# Fitting a minibinder to a phosphopantetheine-binding protein

The site on this phosphopantetheine-binding protein from Streptomycetaceae poses a problem of mixed chemistry. Its largely helical surface places aromatic and aliphatic side chains among polar and acidic ones, so a binder has to cover nonpolar groups while compensating any polar groups that it shields from water.

Target sequence: MSSKTDPEGIYFRRGGRDMNNQSTTGVSISTPDTHDVTAVTAAVVDVWADVLEVEPSTIDAGTSDFFELGGYSLLALQAIGRVLAAHGVDPDEAIELEGVLLNQLFETPTAAAQAACLVEHLTR

Starting minibinder, 66 residues: MAAIQRRIFENMKEEAENKPDVGEEIVEVPYGKFAAIAEKYDDPDLRELFEEVRRYREEFLARRRQ

Structure prediction before any mutation:
């Protein structure tokens, strides 16, 4: 998570690296780190484990089926919402993307596939 | 968007009918999301879908009160 606030709290007027020390780090939520599908997959697995009340080690990201583990659409939405919030998706963007990700889960119900779909949308 | 949302609604209806223990939550919790999508996108297919969602929720909850 990159900082959302200016370290100096001063509005940006000049290249703040010299006098005001205001970082130009009004960094977009979509940093290169959100492209790490391995990290996103691990995050998805952790959320699934919590929502489904199983140990993360029981979930194989490539083969375990969310619905066979006891999931259903409401639990999937809860999991997706947590994953999106953890990756900086604001509520307005989340409305559409949650539907996309739930639909993807019906097609390919694995954590790795969901993570890949999320990363693909975040890098658009 | 409308096709995705309709697929989601159809799956949720099936789940609500097959999972009576959580059926009320299945119709209540996502209701606001369907409403928000119909409001955000001025799309007649999404408005029609939301009317179906609203009607289903009302009928489902009425049955549960019986």
């Amino acid at each position: 998570m990159s900082s959302k606030t200016d370290p100096e709290g001063i509005y940006f007027r000049r290249g703040g690296r010299d006098m005001n020390n205001q970082s130009t780090t009004g960094v977009s939520i979509s940093t290169p780190d959100t492209h790490d599908v391995t990290a996103v997959t691990a995050a998805v697995v952790d959320v699934w484990a919590d929502v489904l009340e199983v140990e993360p080690s029981t979930i194989d990201a490539g083969t375990s089926d969310f619905f066979e583990l006891g999931g259903y659409s409401l639990l999937a939405l809860q999991a997706i919402g947590r994953v999106l919030a953890a990756h900086g998706v604001d509520p307005d963007e989340a409305i559409e993307l949650e539907g996309v990700l739930l639909n993807q889960l019906f097609e390919t119900p694995t954590a790795a596939a969901q993570a890949a779909c999320l990363v693909e949308h975040l890098t658009r | 968007m409308a096709a995705i949302q309709r697929r989601i609604f159809e799956n949720m209806k099936e789940e609500a009918e097959n999972k009576p223990d959580v059926g009320e939550e299945i119709v209540e919790v996502p209701y606001g999301k369907f409403a928000a999508i119909a409001e955000k996108y001025d799309d007649p297919d999404l408005r029609e879908l939301f009317e179906e969602v609203r009607r289903y929720r009302e009928e489902f909850l009425a049955r549960r009160r019986q």

All structures and effects on binding here are a prediction model's presumably reasonable estimates, and none is measured.

In the starting complex, binder helix 1 runs along target residues G99 to E107 and reaches Y72 and S73, while helix 2 meets target L74, I95 and E98. Each variant carries one substitution in the binder and is compared with the baseline, the best design up to that point.

## Helix 1 at target S73 and N103

The first variant, E15T, is predicted to bind far more weakly than the baseline. Binder E15 lies against target Y72 and S73 and hydrogen-bonds to the side chain and backbone of S73. With threonine, the binder cannot be placed reliably on the target. A short, neutral side chain probably cannot reproduce the glutamate's hold on the serine.

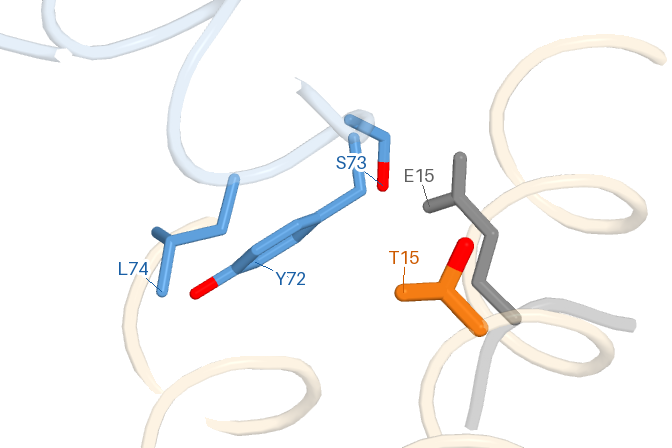
E15T beside target Y72, S73 and L74, with the old side chain in gray, the new one in orange and target residues in blue. Throughout, dashed lines are the polar contacts of just the one model drawn; some don't hold up in repeat predictions, and the text doesn't count them.

Next, R7L is examined, and it diminishes predicted binding. Binder R7 hydrogen-bonds to target N103, rests against F106 and E107, and forms a salt bridge with E107. Leucine only grazes N103. Its side chain can neither donate nor accept a hydrogen bond, so the loss of polar contact is a likely cause.

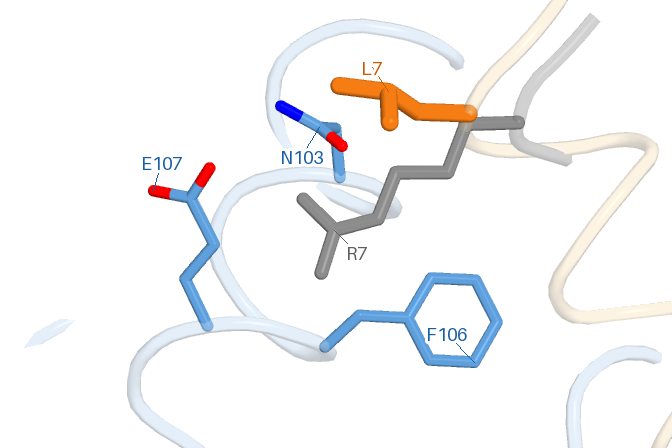
R7L with target N103, F106 and E107.

E15M lowers the modelled affinity sharply. No dependable bound arrangement emerges, so there are no new contacts to set against those with target Y72 and S73. Methionine has roughly the reach of glutamate but lacks its carboxylate, which suggests that length alone is insufficient here.

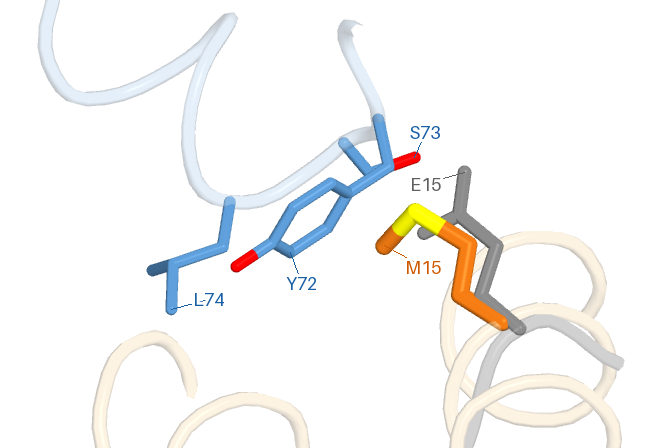
E15M, overlaid on the baseline pose, with target Y72, S73 and L74.

R7E, compared with the baseline, is predicted to reduce affinity. The glutamate touches target N103 without hydrogen-bonding to it and brings a negative charge close to target E107. The missing bond and the repulsion may both contribute. New contacts elsewhere, binder E15 with target F106 and binder P30 with target L74, do not compensate.

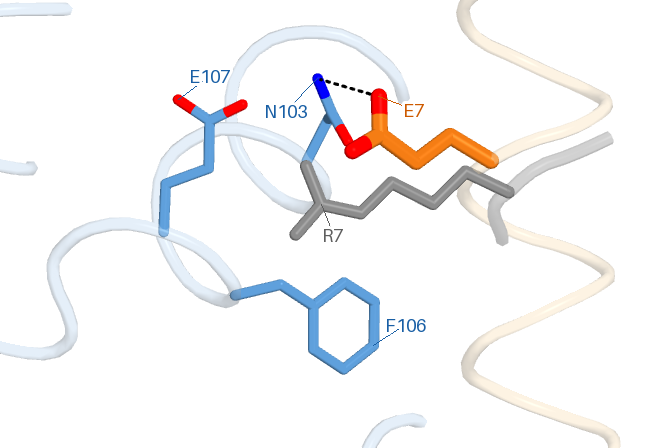
R7E with target N103, F106 and E107.

## The surface around target L74, L102 and F106

The E25M variant is computed to bind far more weakly than the baseline. Binder E25, in helix 2, makes only glancing contact with target L74, and the methionine variant has no well-defined position on the target. So marginal a contact does not explain so large a loss.

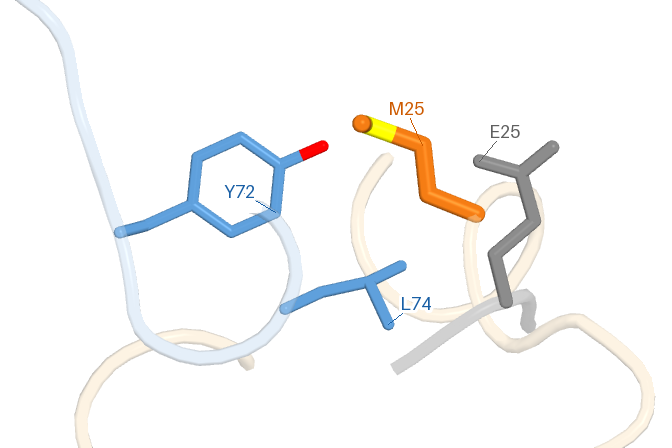
E25M, overlaid on the baseline pose, with target Y72 and L74.

In helix 1, I8V enhances predicted binding and is carried forward in a new baseline. Isoleucine sits against target G99, L102 and F106, whereas valine keeps G99 and L102 and meets N103 in place of F106. Binder I4 also gains contact with target V100, binder E15 with target F106, and binder K33 with target L77. Glycine has no side chain and permits a close approach between helices, so removing one carbon opposite target G99 may let the binder settle more snugly.

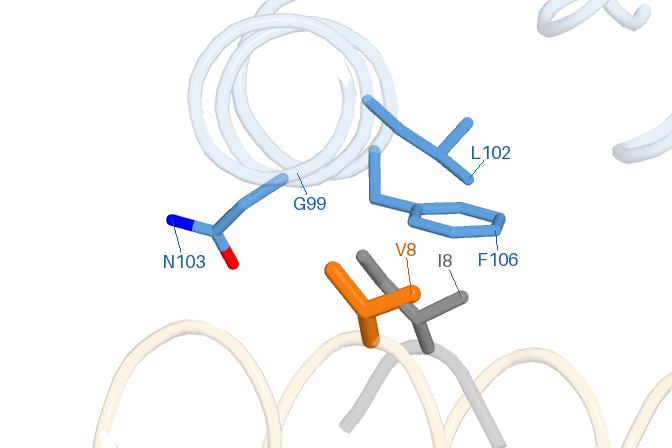
I8V with target G99, L102, N103 and F106.

One helical turn along, N11L lowers the expected affinity by a wide margin. Asparagine and leucine both lie against target F106, so the contacts alone do not account for the result. One possibility is that this position needs a polar group, even though its partner is an aromatic ring.

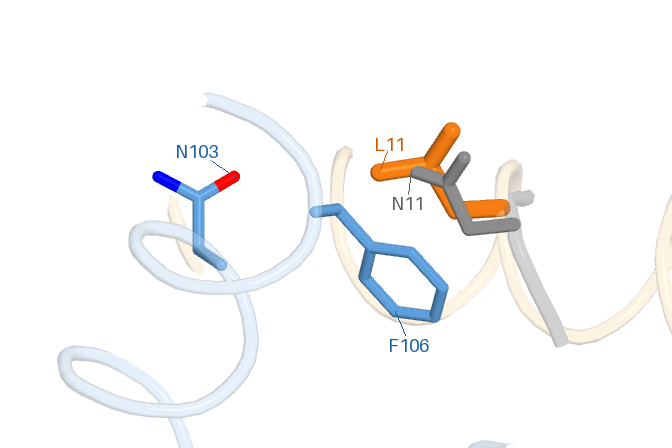
N11L with target N103 and F106.

M12T, relative to the baseline, is predicted to reduce affinity greatly. Binder M12 extends from helix 1 to target S73, and with threonine the placement of the binder becomes uncertain. Threonine is shorter and branches at its β-carbon, so it may leave a gap in the interface while also fitting the helix less well.

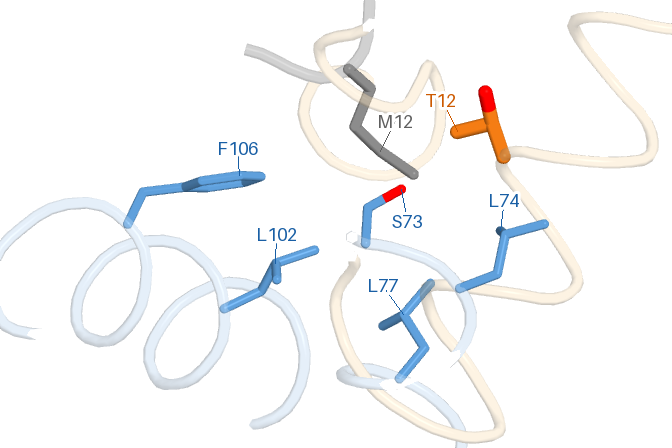
M12T, overlaid on the baseline pose, with target S73, L74, L77, L102 and F106.

## Helix 2 and the contacts with target S73 and F106

The K40Y variant is modelled as binding far more weakly than the baseline. Binder K40, at the end of helix 2, donates a hydrogen bond to the backbone of target D92 and forms a salt bridge with target E96. Tyrosine makes no persistent contact with the target. A flexible, positively charged side chain appears to suit this acidic patch much better than a neutral ring.

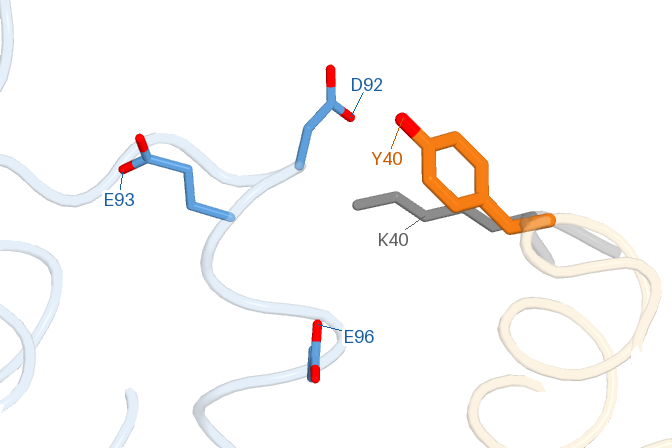
K40Y with target D92, E93 and E96.

Earlier in helix 2, P30A enhances computed binding and joins I8V in the baseline. The proline only brushes target L74 and L77, and alanine has no lasting target contact, so the benefit is probably indirect. Proline lacks the backbone NH needed for regular helical hydrogen bonding, and replacing it may let the helix lie better along the target. Consistent with this, contacts appear toward either end of the helix: binder E25 meets target L74, and binder K40 forms a salt bridge with target D92.

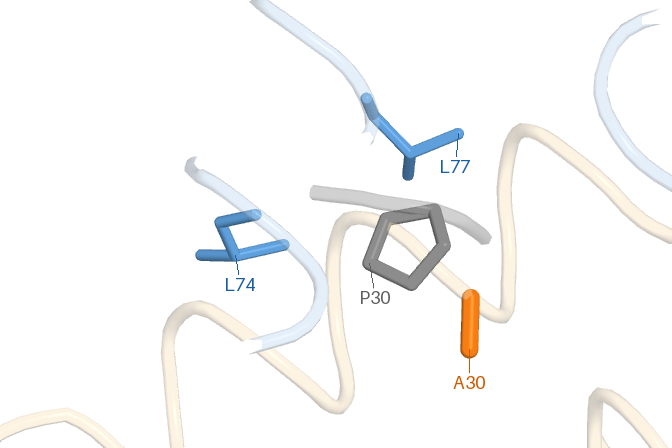
P30A with target L74 and L77.

Back in helix 1, E15D lowers predicted affinity steeply. Aspartate retains the charge and the hydrogen bonds to the side chain and backbone of target S73, but loses glutamate's packing against target Y72, S73 and F106. The residues differ by a single methylene. Together with the threonine and methionine results, this suggests that position 15 needs both a carboxylate and enough length to lie along the neighboring surface.

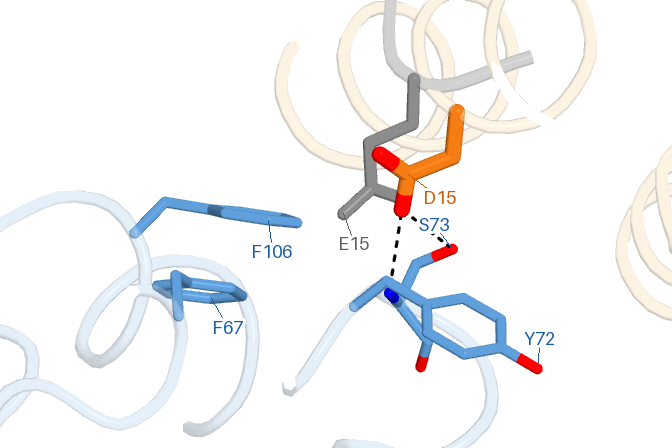
E15D with target F67, Y72, S73 and F106.

I37L, set against the baseline, is predicted to enhance affinity, and it is retained alongside I8V and P30A. Isoleucine at this helix 2 position contacts target I95, while leucine reaches both I95 and E96. The two side chains are isomers, so shape is the likely distinction. Moving the branch away from the backbone generally favors a helix and may also ease the fit against target I95.

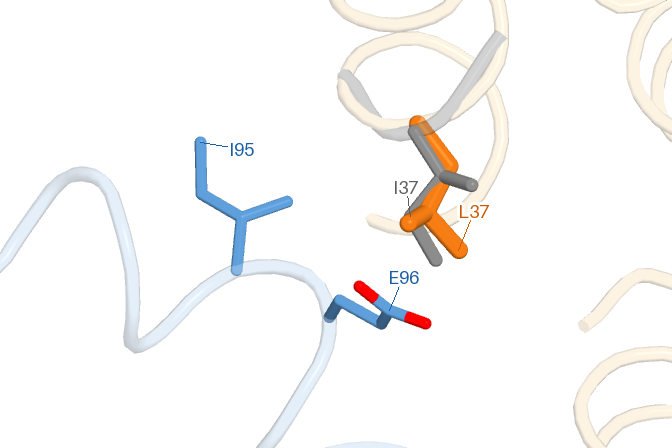
I37L with target I95 and E96.

The N11H variant is expected to bind about as strongly as the baseline and is not adopted. Histidine rests against target F106, as asparagine does. Leucine makes that contact too and fares much worse on an earlier baseline, which supports the inference that polarity matters at binder position 11.

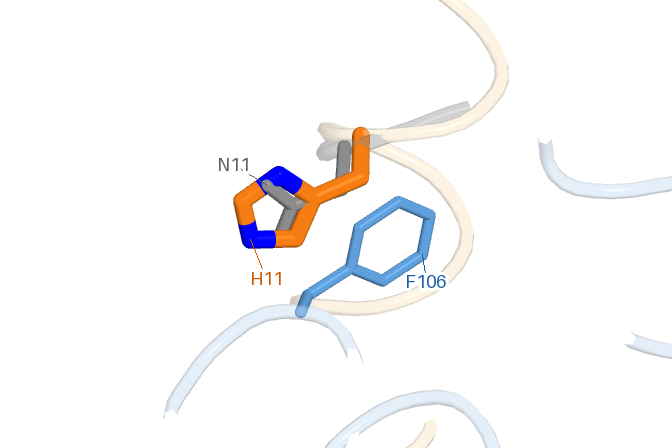
N11H with target F106.

E15D is examined again, now with binder L37 present, and predicted binding is greatly diminished. As before, aspartate hydrogen-bonds to target S73 but gives up the packing against Y72, S73 and F106. The change in helix 2 evidently does not relax the preference for the longer acid in helix 1.

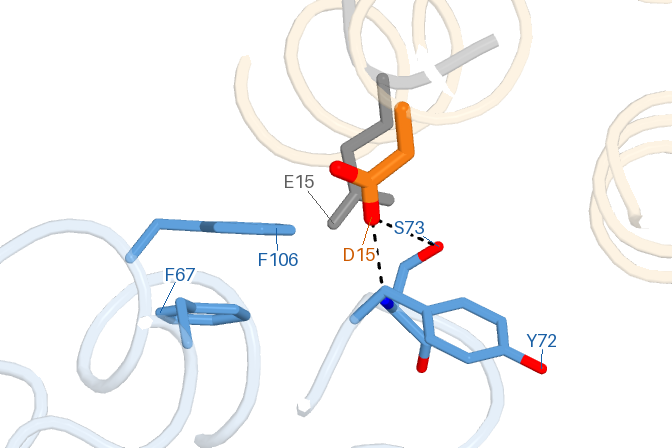
E15D with target F67, Y72, S73 and F106.

## The acidic flanks around target D92 and E107

D42G leaves modelled affinity essentially unchanged, and the baseline stands. Binder position 42 lies in the loop after helix 2, where neither aspartate nor glycine holds a contact with the target. That separation probably explains why losing a charge and gaining flexibility has so little effect.

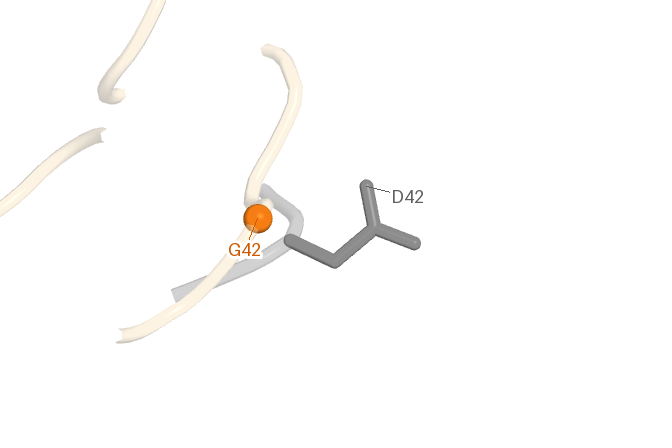
D42G, with no target residue near enough to be drawn.

K40F, compared with the baseline, is predicted to reduce affinity. Lysine now lies against target D92 and forms a salt bridge with it. Phenylalanine touches D92 and I95 but cannot pair with the charge. Elsewhere, binder R7 loses its hydrogen bond to target N103, and binder I26 loses contact with target L74. As with tyrosine, a ring seems a poor exchange for the cation, even when it finds a nonpolar partner.

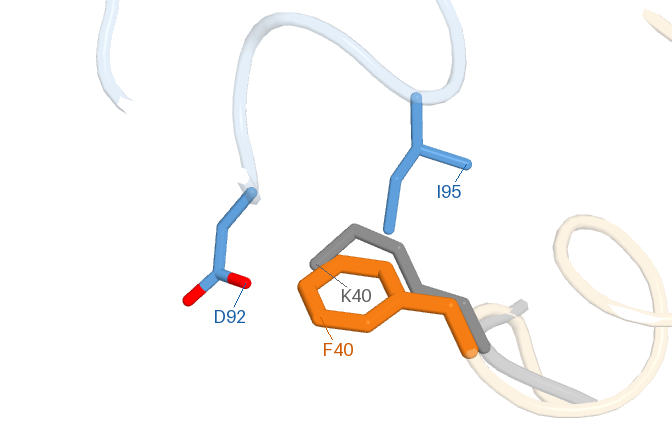
K40F with target D92 and I95.

The R7N variant is computed to bind about as strongly as the baseline, which keeps its arginine. Asparagine preserves the hydrogen bond to target N103 and gives up the salt bridge with target E107. Leucine and glutamate, tried on the starting design, lose both interactions and fare worse. The hydrogen bond therefore appears to matter more than the positive charge.

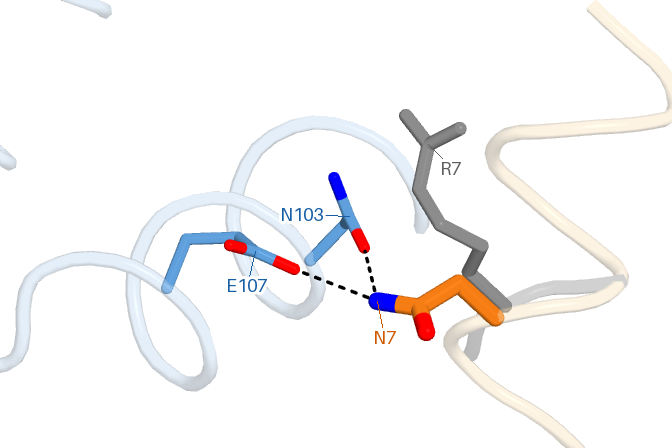
R7N with target N103 and E107.

In helix 2, A36L leaves predicted binding largely unaffected and is not carried forward. Alanine has no consistent contact with the target, and leucine only skims target I95. The added carbons probably bury too little surface to make a difference.

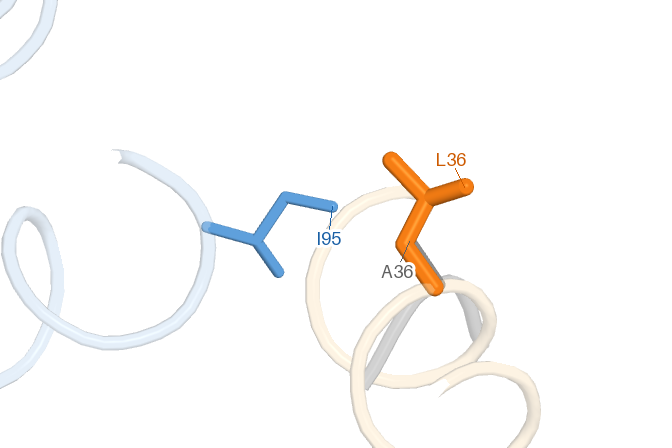
A36L with target I95.

At the adjacent position, L37M keeps the expected affinity about the same, so leucine stays. Methionine maintains the contact with target I95 but not E96, and binder E25 loses its contact with target L74. Touching E96 is thus unlikely to be the main reason that leucine outperforms isoleucine. The absence of a β-branch, shared by leucine and methionine, fits the results better.

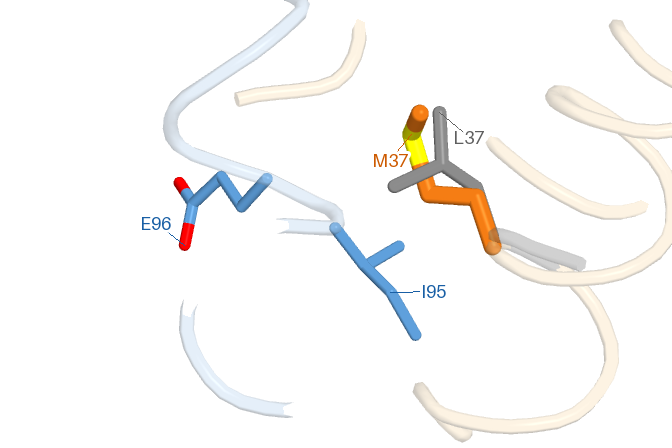
L37M with target I95 and E96.

## The whole interface

The best design overall is I8V+P30A+I37L. It is predicted to bind far better than the starting design, and its interface is modelled with confidence.

Final sequence: MAAIQRRVFENMKEEAENKPDVGEEIVEVAYGKFAALAEKYDDPDLRELFEEVRRYREEFLARRRQ

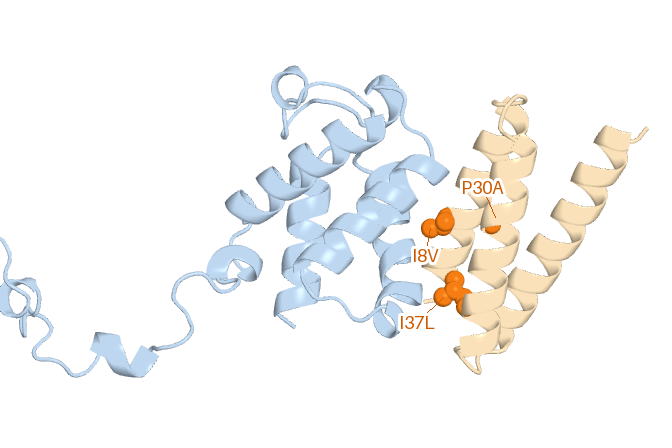
The final complex, with the target in pale blue, the binder in pale orange and the side chains that differ from the start as orange spheres.

In binder helix 1, the predictions strongly favor glutamate at position 15, which hydrogen-bonds to target S73 while lying against Y72 and F106. They also favor methionine at 12, a polar residue such as asparagine or histidine at 11, and compact valine at 8, opposite target G99. Position 7 is best served by a hydrogen-bonding partner for target N103, either arginine or asparagine.

In binder helix 2, they favor glutamate at 25, for reasons the contacts leave unclear, alanine over proline at 30, leucine or methionine at 37 against target I95, and lysine at 40 beside target D92 and E96. Other contacts, including binder I4 with target V100 and binder I26 and V29 with target L74, are part of the modelled interface but remain untested.

The predictions disfavor shortening binder E15 or M12, removing the carboxylate at 15, and placing an acid at 7, near target E107. They also argue against trading polar interface residues for hydrophobic ones: every such exchange tried at binder positions 7, 11, 15, 25 and 40 lowers computed affinity.